The target is L-rhamnose mutarotase from a Chloroflexota bacterium.

Target sequence: MAMHSAGPYMLKEWNTSMQRIAFALPIKPDRVDEYRRTHAAVWEELQEENTRAGIRNFSVFLFGHHAIGYLECDDWDRAGAYLDASDVQARWQALHEDILDVDTASGLVPLEMLEPVFYQE

Starting binder sequence: ETEEEILERQLRTFLRQLKRSGFDVDDEEKRKKAAEEFRKAFKKNGGKKFSFFQLPYLVLIVKKKLR

The predicted pose of the binder on its target:
């Protein structure tokens, strides 16, 4: 593993295992306050599920009528598979069924994965 | 994993989530229409899998469209 062992930052292997994930999620313009309310009291059980999925440093920001999510994990596909099988996650998604804006005119999936363009430790 | 294998795996997940949401996937005609909508979306996504957070939203879109 010469590439991963090179230089003063010989811990590059641990850096390549950590993923930083960001997404944008449209909210119905008249339901932003409800989204704020549900996220002021996120279920402890859901937070535990996120932790079990390997998610760390999960933050959600509001920008107009969009939620901007940021999180870190070691394996995004595995985190997704875990949460896909979680009944807690399913109940949380159902709670937001009428809050999220799923009527996009573009035909795109409403949640947009954001492209990382800069990182500083 | 080939594009077809990804499609088939995600279609199964999509239909399972759609059933949990209350959509009648046991009705063959409704299931076929929902699968058709999923395949259209998958093709529009460049033949690539949907991320974990995207797939539940596609379920909601299709559920509303085919209600």
């Amino acid at each position: 593993m010469a590439m991963h062992s090179a230089g003063p930052y010989m811990l590059k292997e641990w850096n390549t295992s950590m993923q930083r994930i960001a997404f944008a999620l449209p909210i119905k313009p008249d339901r932003v306050d409800e989204y704020r309310r549900t996220h002021a009291a996120v279920w402890e059980e859901l937070q535990e599920e996120n932790t079990r999925a390997g998610i760390r440093n999960f933050s959600v920001f509001l920008f107009g009528h969009h939620a901007i999510g940021y999180l870190e994990c070691d394996d995004w596909d595995r985190a997704g598979a875990y949460l896909d099988a979680s009944d807690v996650q399913a109940r949380w998604q159902a709670l937001h069924e009428d809050i999220l804006d799923v009527d996009t005119a573009s035909g795109l999936v409403p949640l947009e994965m954001l492209e990382p363009v800069f990182y500083q430790e | 994993e080939t594009e077809e294998e990804i499609l088939e795996r995600q279609l199964r997940t999509f239909l399972r989530q759609l059933k949990r949401s209350g959509f009648d996937v046991d009705d063959e005609e409704k299931r076929k229409k929902a699968a058709e909508e999923f395949r259209k979306a998958f093709k529009k996504n460049g033949g690539k899998k949907f991320s974990f957070f995207q797939l539940p939203y596609l379920v909601l879109i299709v559920k509303k469209k085919l209600r």

All structures and changes in binding described here come from computation, not from experiment.

Phe52Lys+Gln54Trp lowered predicted affinity relative to the starting design. In the binder's third helix, Phe52 had rested against the target's Gly80, Leu83 and Gln89, while Gln54 touched Val109 and hydrogen-bonded to the Leu111 backbone. The variant could not be docked reliably, so its contacts are unknown, though lysine seems a poor substitute for a packed ring.

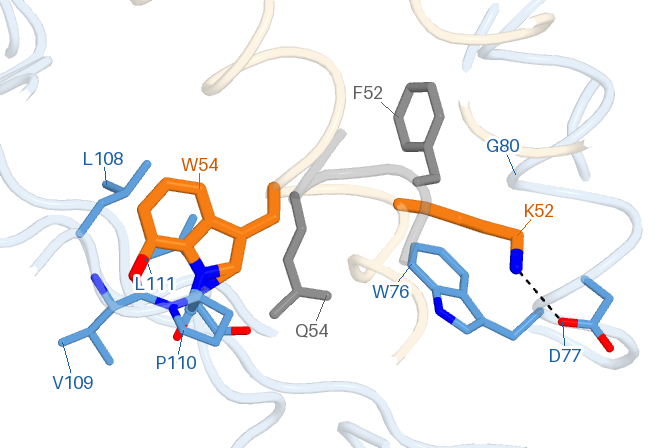
Phe52Lys+Gln54Trp near target Trp76, Gly80, Val109 and Leu111, with old side chains gray, new ones orange and target residues blue. Each close-up shows one of several predicted models, with close polar atoms joined by dashes; the text counts only contacts that most of the models share.

Gln54Phe+Tyr57Met also gave lower predicted affinity. It removed the same hydrogen-bonding glutamine, along with a tyrosine ring that had lain against the target's Leu25, Leu100, Pro110 and Leu111. No dependable binding arrangement emerged, and either mutation could have been responsible.

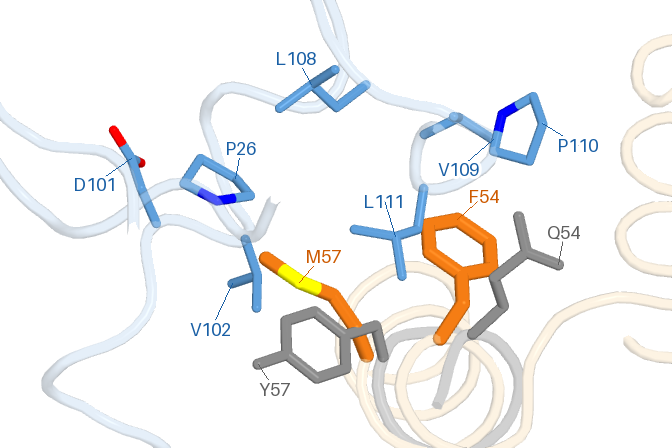
Gln54Phe+Tyr57Met near target Pro26, Val109, Pro110 and Leu111.

With Phe53Arg+Gln54Met, predicted affinity fell. The binder's Phe53 had sat among the target's Phe23, Phe58, Trp76 and Leu111, a hydrophobic pocket where burying a charge would probably be costly. Gln54 was lost too, however, and the variant's placement was too uncertain to test that idea.

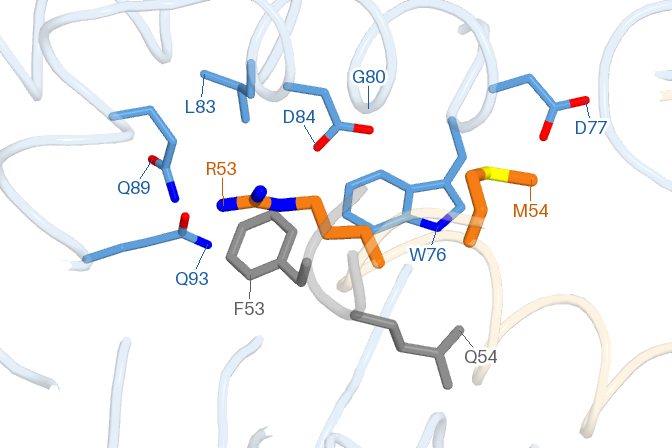
Phe53Arg+Gln54Met near target Trp76, Gly80, Leu83 and Gln93.

Pro56Gly raised predicted affinity greatly and became the best design so far. The proline, in the third helix, had leaned on the target's Gln93, whereas glycine hydrogen-bonded to that residue through its backbone. Removing the ring frees an amide hydrogen and makes room, which may have let the helix settle. The binder's Tyr57 also gained a hydrogen bond to the backbone of target Pro26.

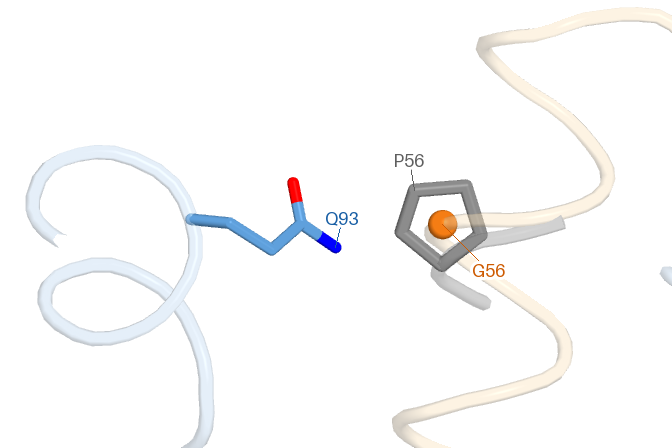
Pro56Gly beside target Gln93.

Phe53Ile+Leu60Phe had lower predicted affinity than the Gly56 design. Isoleucine kept the target's Phe23, Trp76 and Leu111 but no longer reached Leu71. Further along the helix, Phe60 retained the leucine's contacts with target Gln93 and Glu97 and added Leu100 and Val102. Those additions brought no net benefit, and the contacts do not show which mutation was at fault.

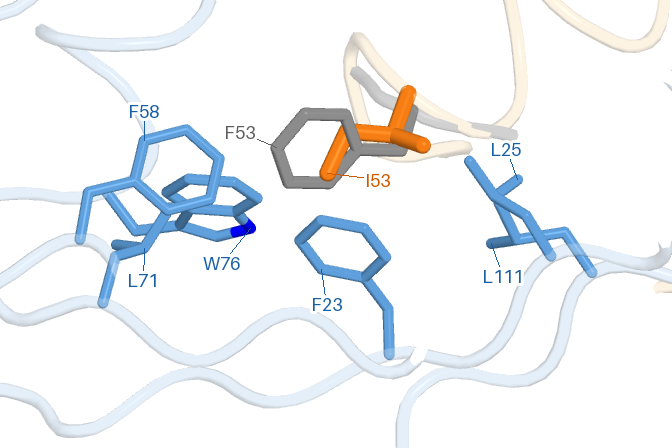
Phe53Ile among target Phe23, Leu71, Trp76 and Leu111.

Predicted affinity dropped sharply with Arg20Ser+Tyr57Gln. Arg20, in the binder's first helix, had formed a salt bridge with the target's Asp87. Tyr57 had covered a broad hydrophobic patch and hydrogen-bonded to the backbones of target Pro26 and Asp101. The variant found no trustworthy position, plausibly because smaller polar side chains could not replace these anchors.

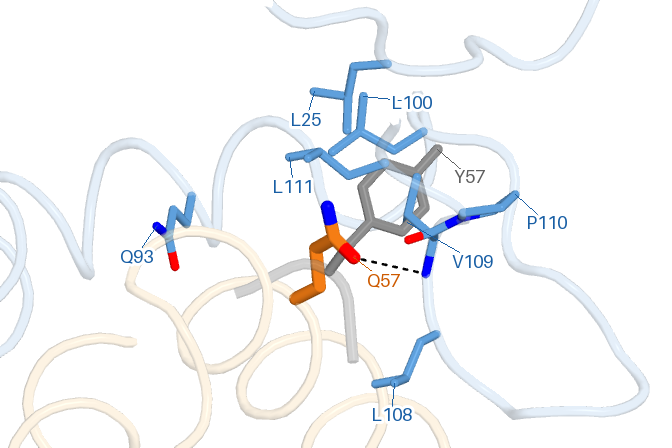
Tyr57Gln near target Leu25, Leu100, Pro110 and Leu111.

Leu60Met+Lys63Pro made predicted affinity much lower. The binder's Leu60 had touched the target's Gln93 and Glu97, and Lys63 had paired with the charge of Glu97. The modelled complex was unreliable, but proline both removes that charge and tends to break helices, making it a likely contributor.

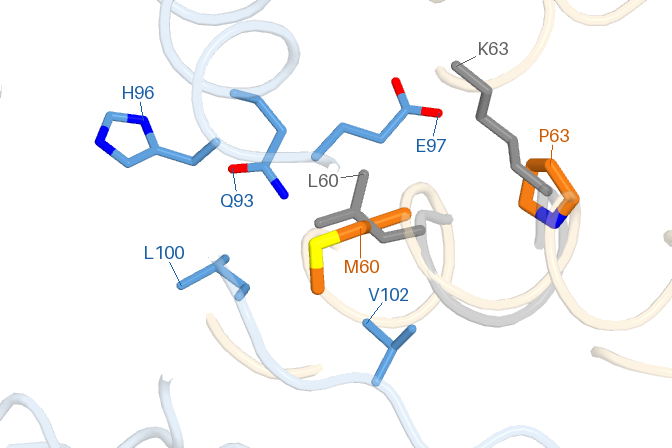
Leu60Met+Lys63Pro, laid onto the earlier design's pose, near target Gln93, Glu97 and Leu100.

Gln17Lys+Ser51Asn increased predicted affinity, and both mutations were carried forward. In the first helix, glutamine's hydrogen bond to the target's Asp84 became a salt bridge with added packing. In the loop before the third helix, Asn51 kept the serine's contact with target Met113 and also reached Trp76. Better charge pairing and the longer loop side chain could each have helped.

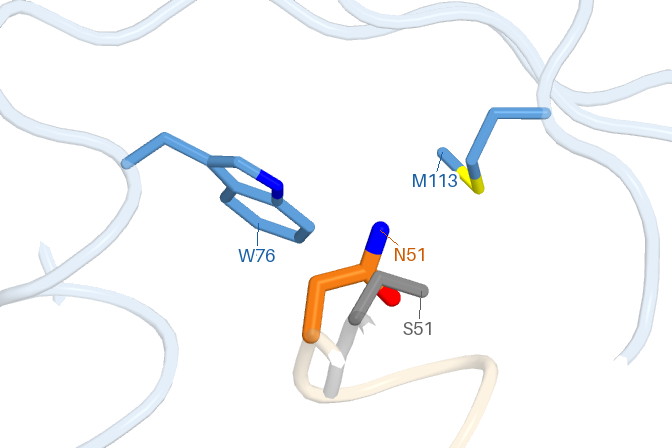
Ser51Asn beside target Trp76 and Met113.

Phe50Val+Lys63Ile reduced predicted affinity. In the binder's loop, Phe50 had held no lasting contact, and valine only grazed the target's Leu108. Ile63 gave up the salt bridge to target Glu97 and gained nothing steady in return. The binder shifted, also separating its Lys49 from target Asp77, so lost charge pairs offer a reasonable explanation.

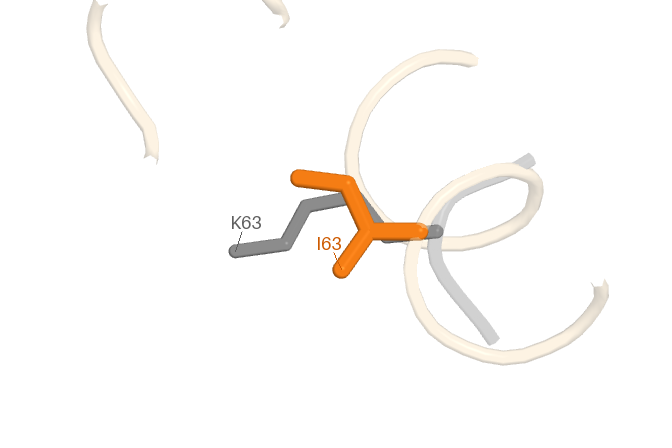
Lys63Ile, with the old binder laid onto the new pose and no target residue close enough to draw.

For Phe52Leu+Lys63His, predicted affinity was far lower. Phe52 had spanned the target's Trp76, Gly80, Leu83, Asp84 and Gln89, but leucine reached only Gly80 and Ala81. His63, shorter than lysine and mostly uncharged, lost hold of target Glu97. The binder moved, apparently weakened at both ends of its third helix.

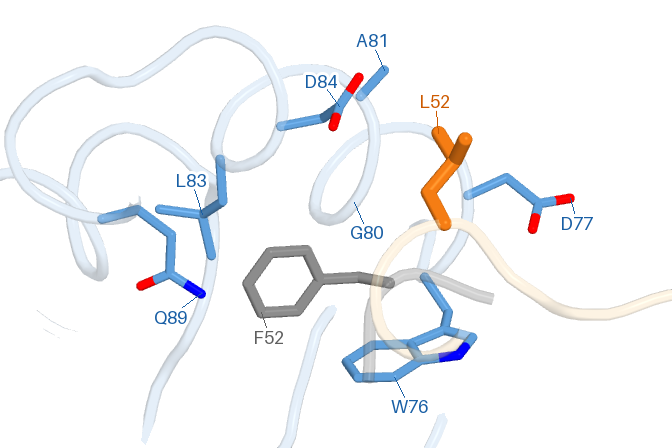
Phe52Leu near target Trp76, Gly80, Ala81, Leu83 and Gln89.

Arg20Ile+Ser21Ala produced a large rise in predicted affinity and became the best design so far. Arg20 had hydrogen-bonded to the backbone of the target's Asp84 and paired with Asp87. Isoleucine instead packed against Asp87, Ala90 and Arg91, while the binder's Arg16 took over the Asp87 salt bridge. Ala21 brushed target Ala94 and Glu97, where serine had made no stable contact. The pair probably added nonpolar packing without sacrificing the charge pair, and alanine may also have steadied the helix.

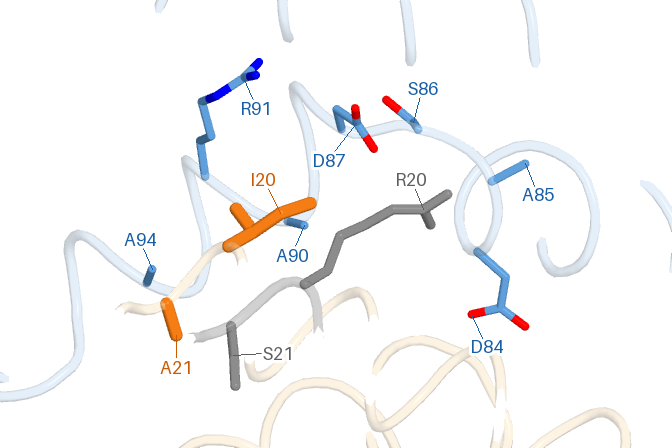
Arg20Ile+Ser21Ala near target Asp87, Ala90, Arg91 and Ala94.

Ile20His+Phe53Tyr cut predicted affinity substantially. His20 hydrogen-bonded to the target's Asp87 but lost Arg91, and the binder's Arg16 lost its salt bridge. Tyr53 stayed in the hydrophobic pocket but left target Phe58, and its hydroxyl found no hydrogen-bond partner. Both sites may prefer nonpolar side chains.

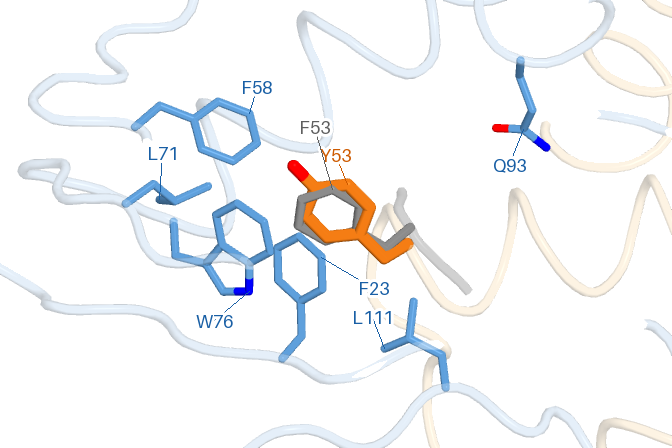
Phe53Tyr among target Phe23, Phe58, Leu71, Trp76 and Leu111.

Predicted affinity declined with Arg16Lys+Asn51Val. Lysine preserved the salt bridge to the target's Asp87 but lacked arginine's hydrogen bond to the Asp84 backbone and its packing on Ala85. Val51 left target Trp76 and only skimmed Met113. Arginine's broad guanidinium group can serve several partners at once, so charge alone may not have sufficed.

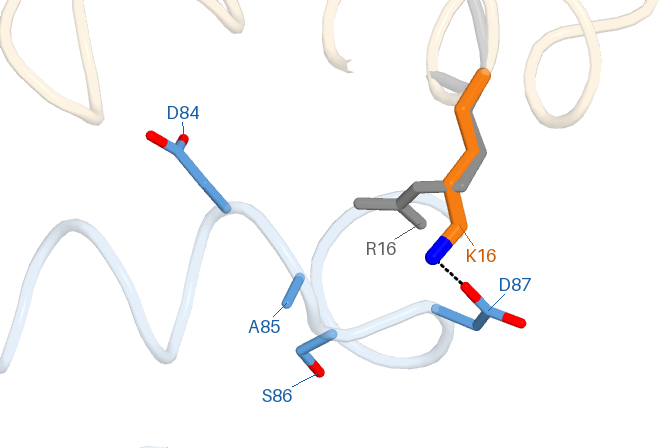
Arg16Lys near target Asp84, Ala85 and Asp87.

Tyr57Phe+Leu60Trp led to much lower predicted affinity. Without the hydroxyl, binder residue 57 lost its hydrogen bonds to the backbones of target Pro26 and Asp101, as well as its packing on Pro110 and Leu111. Trp60 spread beyond target Glu97 to Gln93, His96, Leu100 and Val102, but this did not compensate, and its bulk may have crowded the neighboring ring.

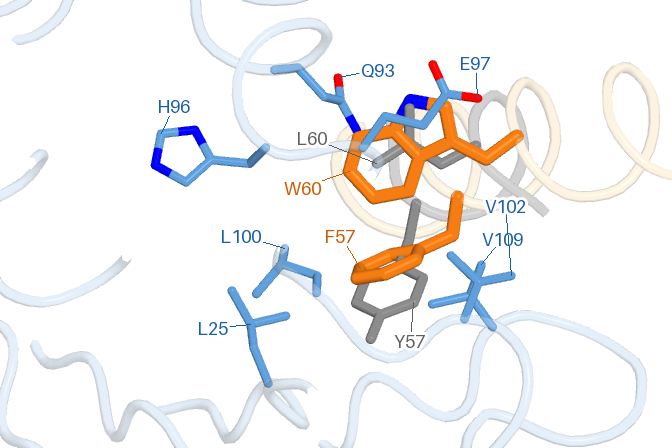
Tyr57Phe+Leu60Trp near target Leu25, Glu97, Leu100 and Val102.

Lys17Glu+Phe52Tyr brought a steep fall in predicted affinity. Glu17 placed a negative charge beside the target's Asp84, where lysine had made a salt bridge. Tyr52 kept the phenylalanine's contacts with target Trp76, Gly80, Leu83 and Gln89. Repulsion is the more evident explanation, although a cost from the hydroxyl cannot be excluded.

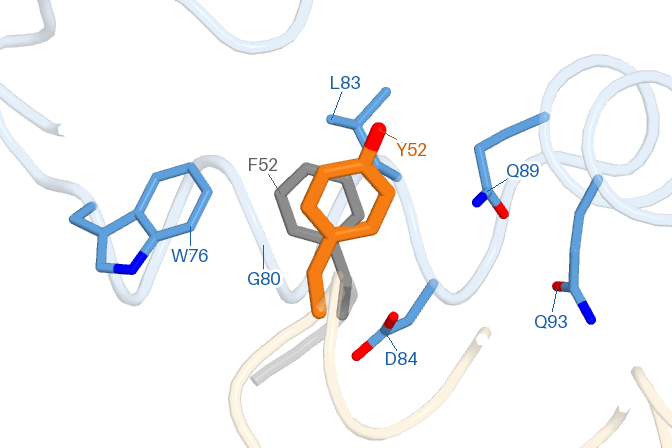
Phe52Tyr near target Trp76, Gly80, Leu83 and Gln89.

With Lys44Leu+Phe53Leu, predicted affinity was higher, and the pair joined the best design so far. In the second helix, Lys44 had scarcely reached the target's Leu108, whereas leucine packed against it. Leu53 retained target Phe23, Trp76 and Leu111 while giving up Phe58 and Leu71. The new hydrophobic contact may account for the gain, but all that can be said of Leu53 is that the pocket accommodated it.

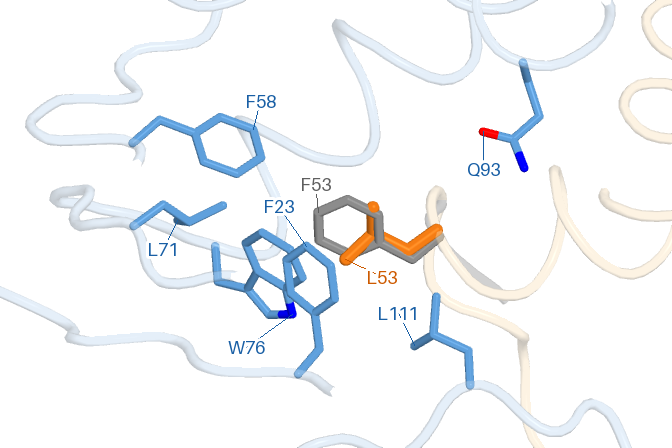
Phe53Leu among target Phe23, Phe58, Leu71, Trp76 and Leu111.

Leu60Phe on its own lowered predicted affinity. Leucine had touched just the target's Glu97, and the ring added Gln93, Ala94, His96 and Leu100. Meanwhile, the binder's Tyr57 lost packing on target Asp101, and its Lys64 lost a salt bridge to Asp103. Disturbing these neighbors seems to have outweighed the wider contact, which might also explain the earlier Phe53Ile+Leu60Phe result.

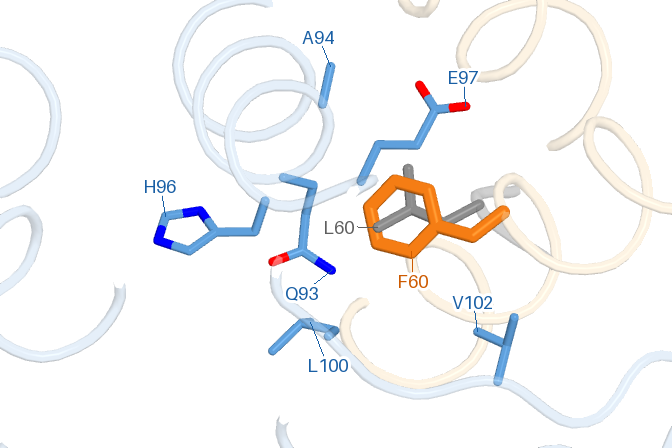
Leu60Phe near target Gln93, Ala94, His96, Glu97 and Leu100.

Ile20Lys decreased predicted affinity. Lysine formed a salt bridge with the target's Asp87 and a hydrogen bond to the Ala85 backbone, but abandoned isoleucine's packing on Arg91. The binder's Arg16 lost its own bridge to Asp87, suggesting that the two positive residues competed. This single change supports a real contribution from isoleucine in the earlier Arg20Ile+Ser21Ala pair.

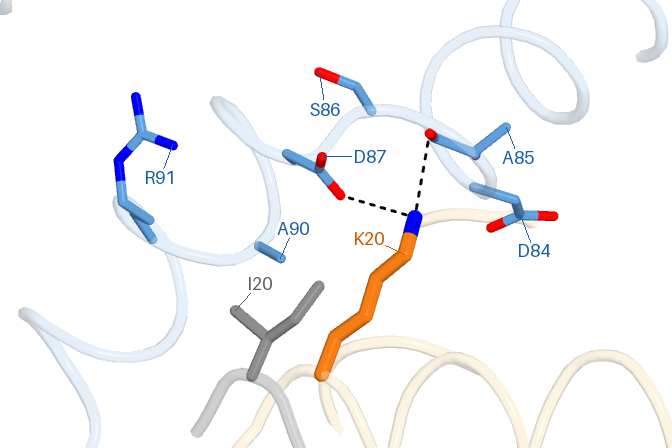
Ile20Lys near target Ala85, Asp87, Ala90 and Arg91.

Asn51His+Leu60Ile gave lower predicted affinity. His51 touched the target's Trp76 just as asparagine had, and Ile60 kept Glu97 while adding Val102, so the local contacts do not explain the decline. Elsewhere, binder Tyr57 lost its hydrogen bond to target Asp101 and binder Leu53 left Trp76, perhaps because the branched isoleucine altered how the helix sat.

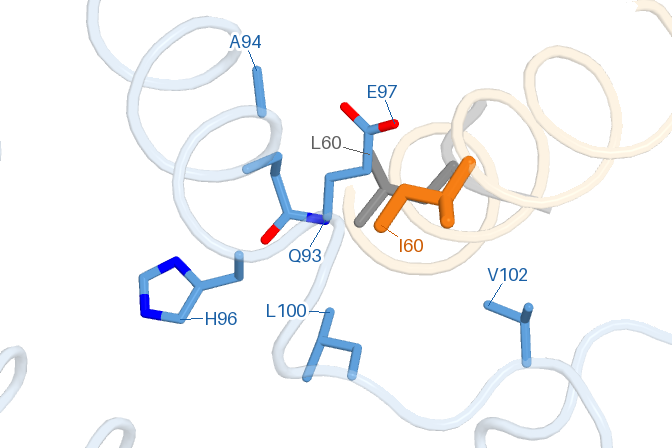
Leu60Ile near target Gln93, Glu97, Leu100 and Val102.

The best design overall carried Gln17Lys+Arg20Ile+Ser21Ala+Lys44Leu+Ser51Asn+Phe53Leu+Pro56Gly. Its predicted affinity was far higher than that of the starting design, and its interface was modelled with confidence.

Final binder sequence: ETEEEILERQLRTFLRKLKIAGFDVDDEEKRKKAAEEFRKAFKLNGGKKFNFLQLGYLVLIVKKKLR

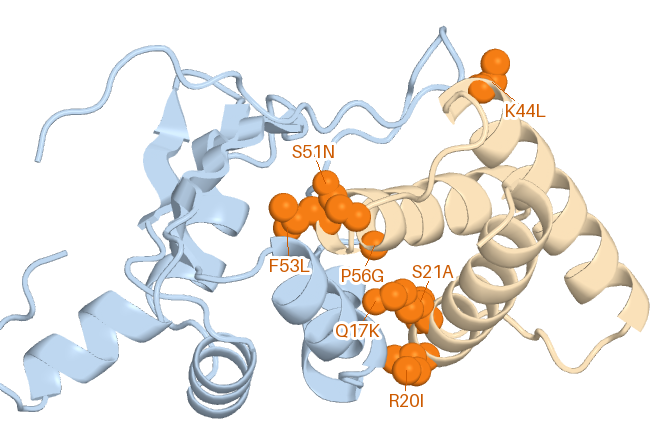
The whole final complex, with the target pale blue, the binder pale orange and the side chains that differ from the start shown as orange spheres.

The predictions favored a hydrophobic center built on the binder's third helix. Phe52 lay against the target's Trp76, Gly80 and Leu83, and a nonpolar residue at binder position 53, leucine or phenylalanine, occupied the pocket of Phe23, Trp76 and Leu111. Binder Tyr57 combined broad packing with hydrogen bonds to the target backbone at Pro26 and Asp101. Glycine was strongly preferred to proline at position 56, and no variant replacing Leu60 improved on it. At the margins, the favored design placed Ile20 against target Ala90 and Arg91, Leu44 against Leu108, and Asn51 against Trp76.

Around that center, the models favored positive charges facing the target's acidic residues: binder Arg16 with Asp87, Lys17 with Asp84, Lys49 with Asp77, Lys63 with Glu97 and Lys64 with Asp103. They argued against a negative charge at binder position 17, a competing positive charge at 20, polar groups at 53, large rings at 60, and giving up Phe52, Tyr57 or Lys63. Many of these preferences came from paired mutations, so they are less certain than those at positions 20, 56 and 60, where single changes were tested.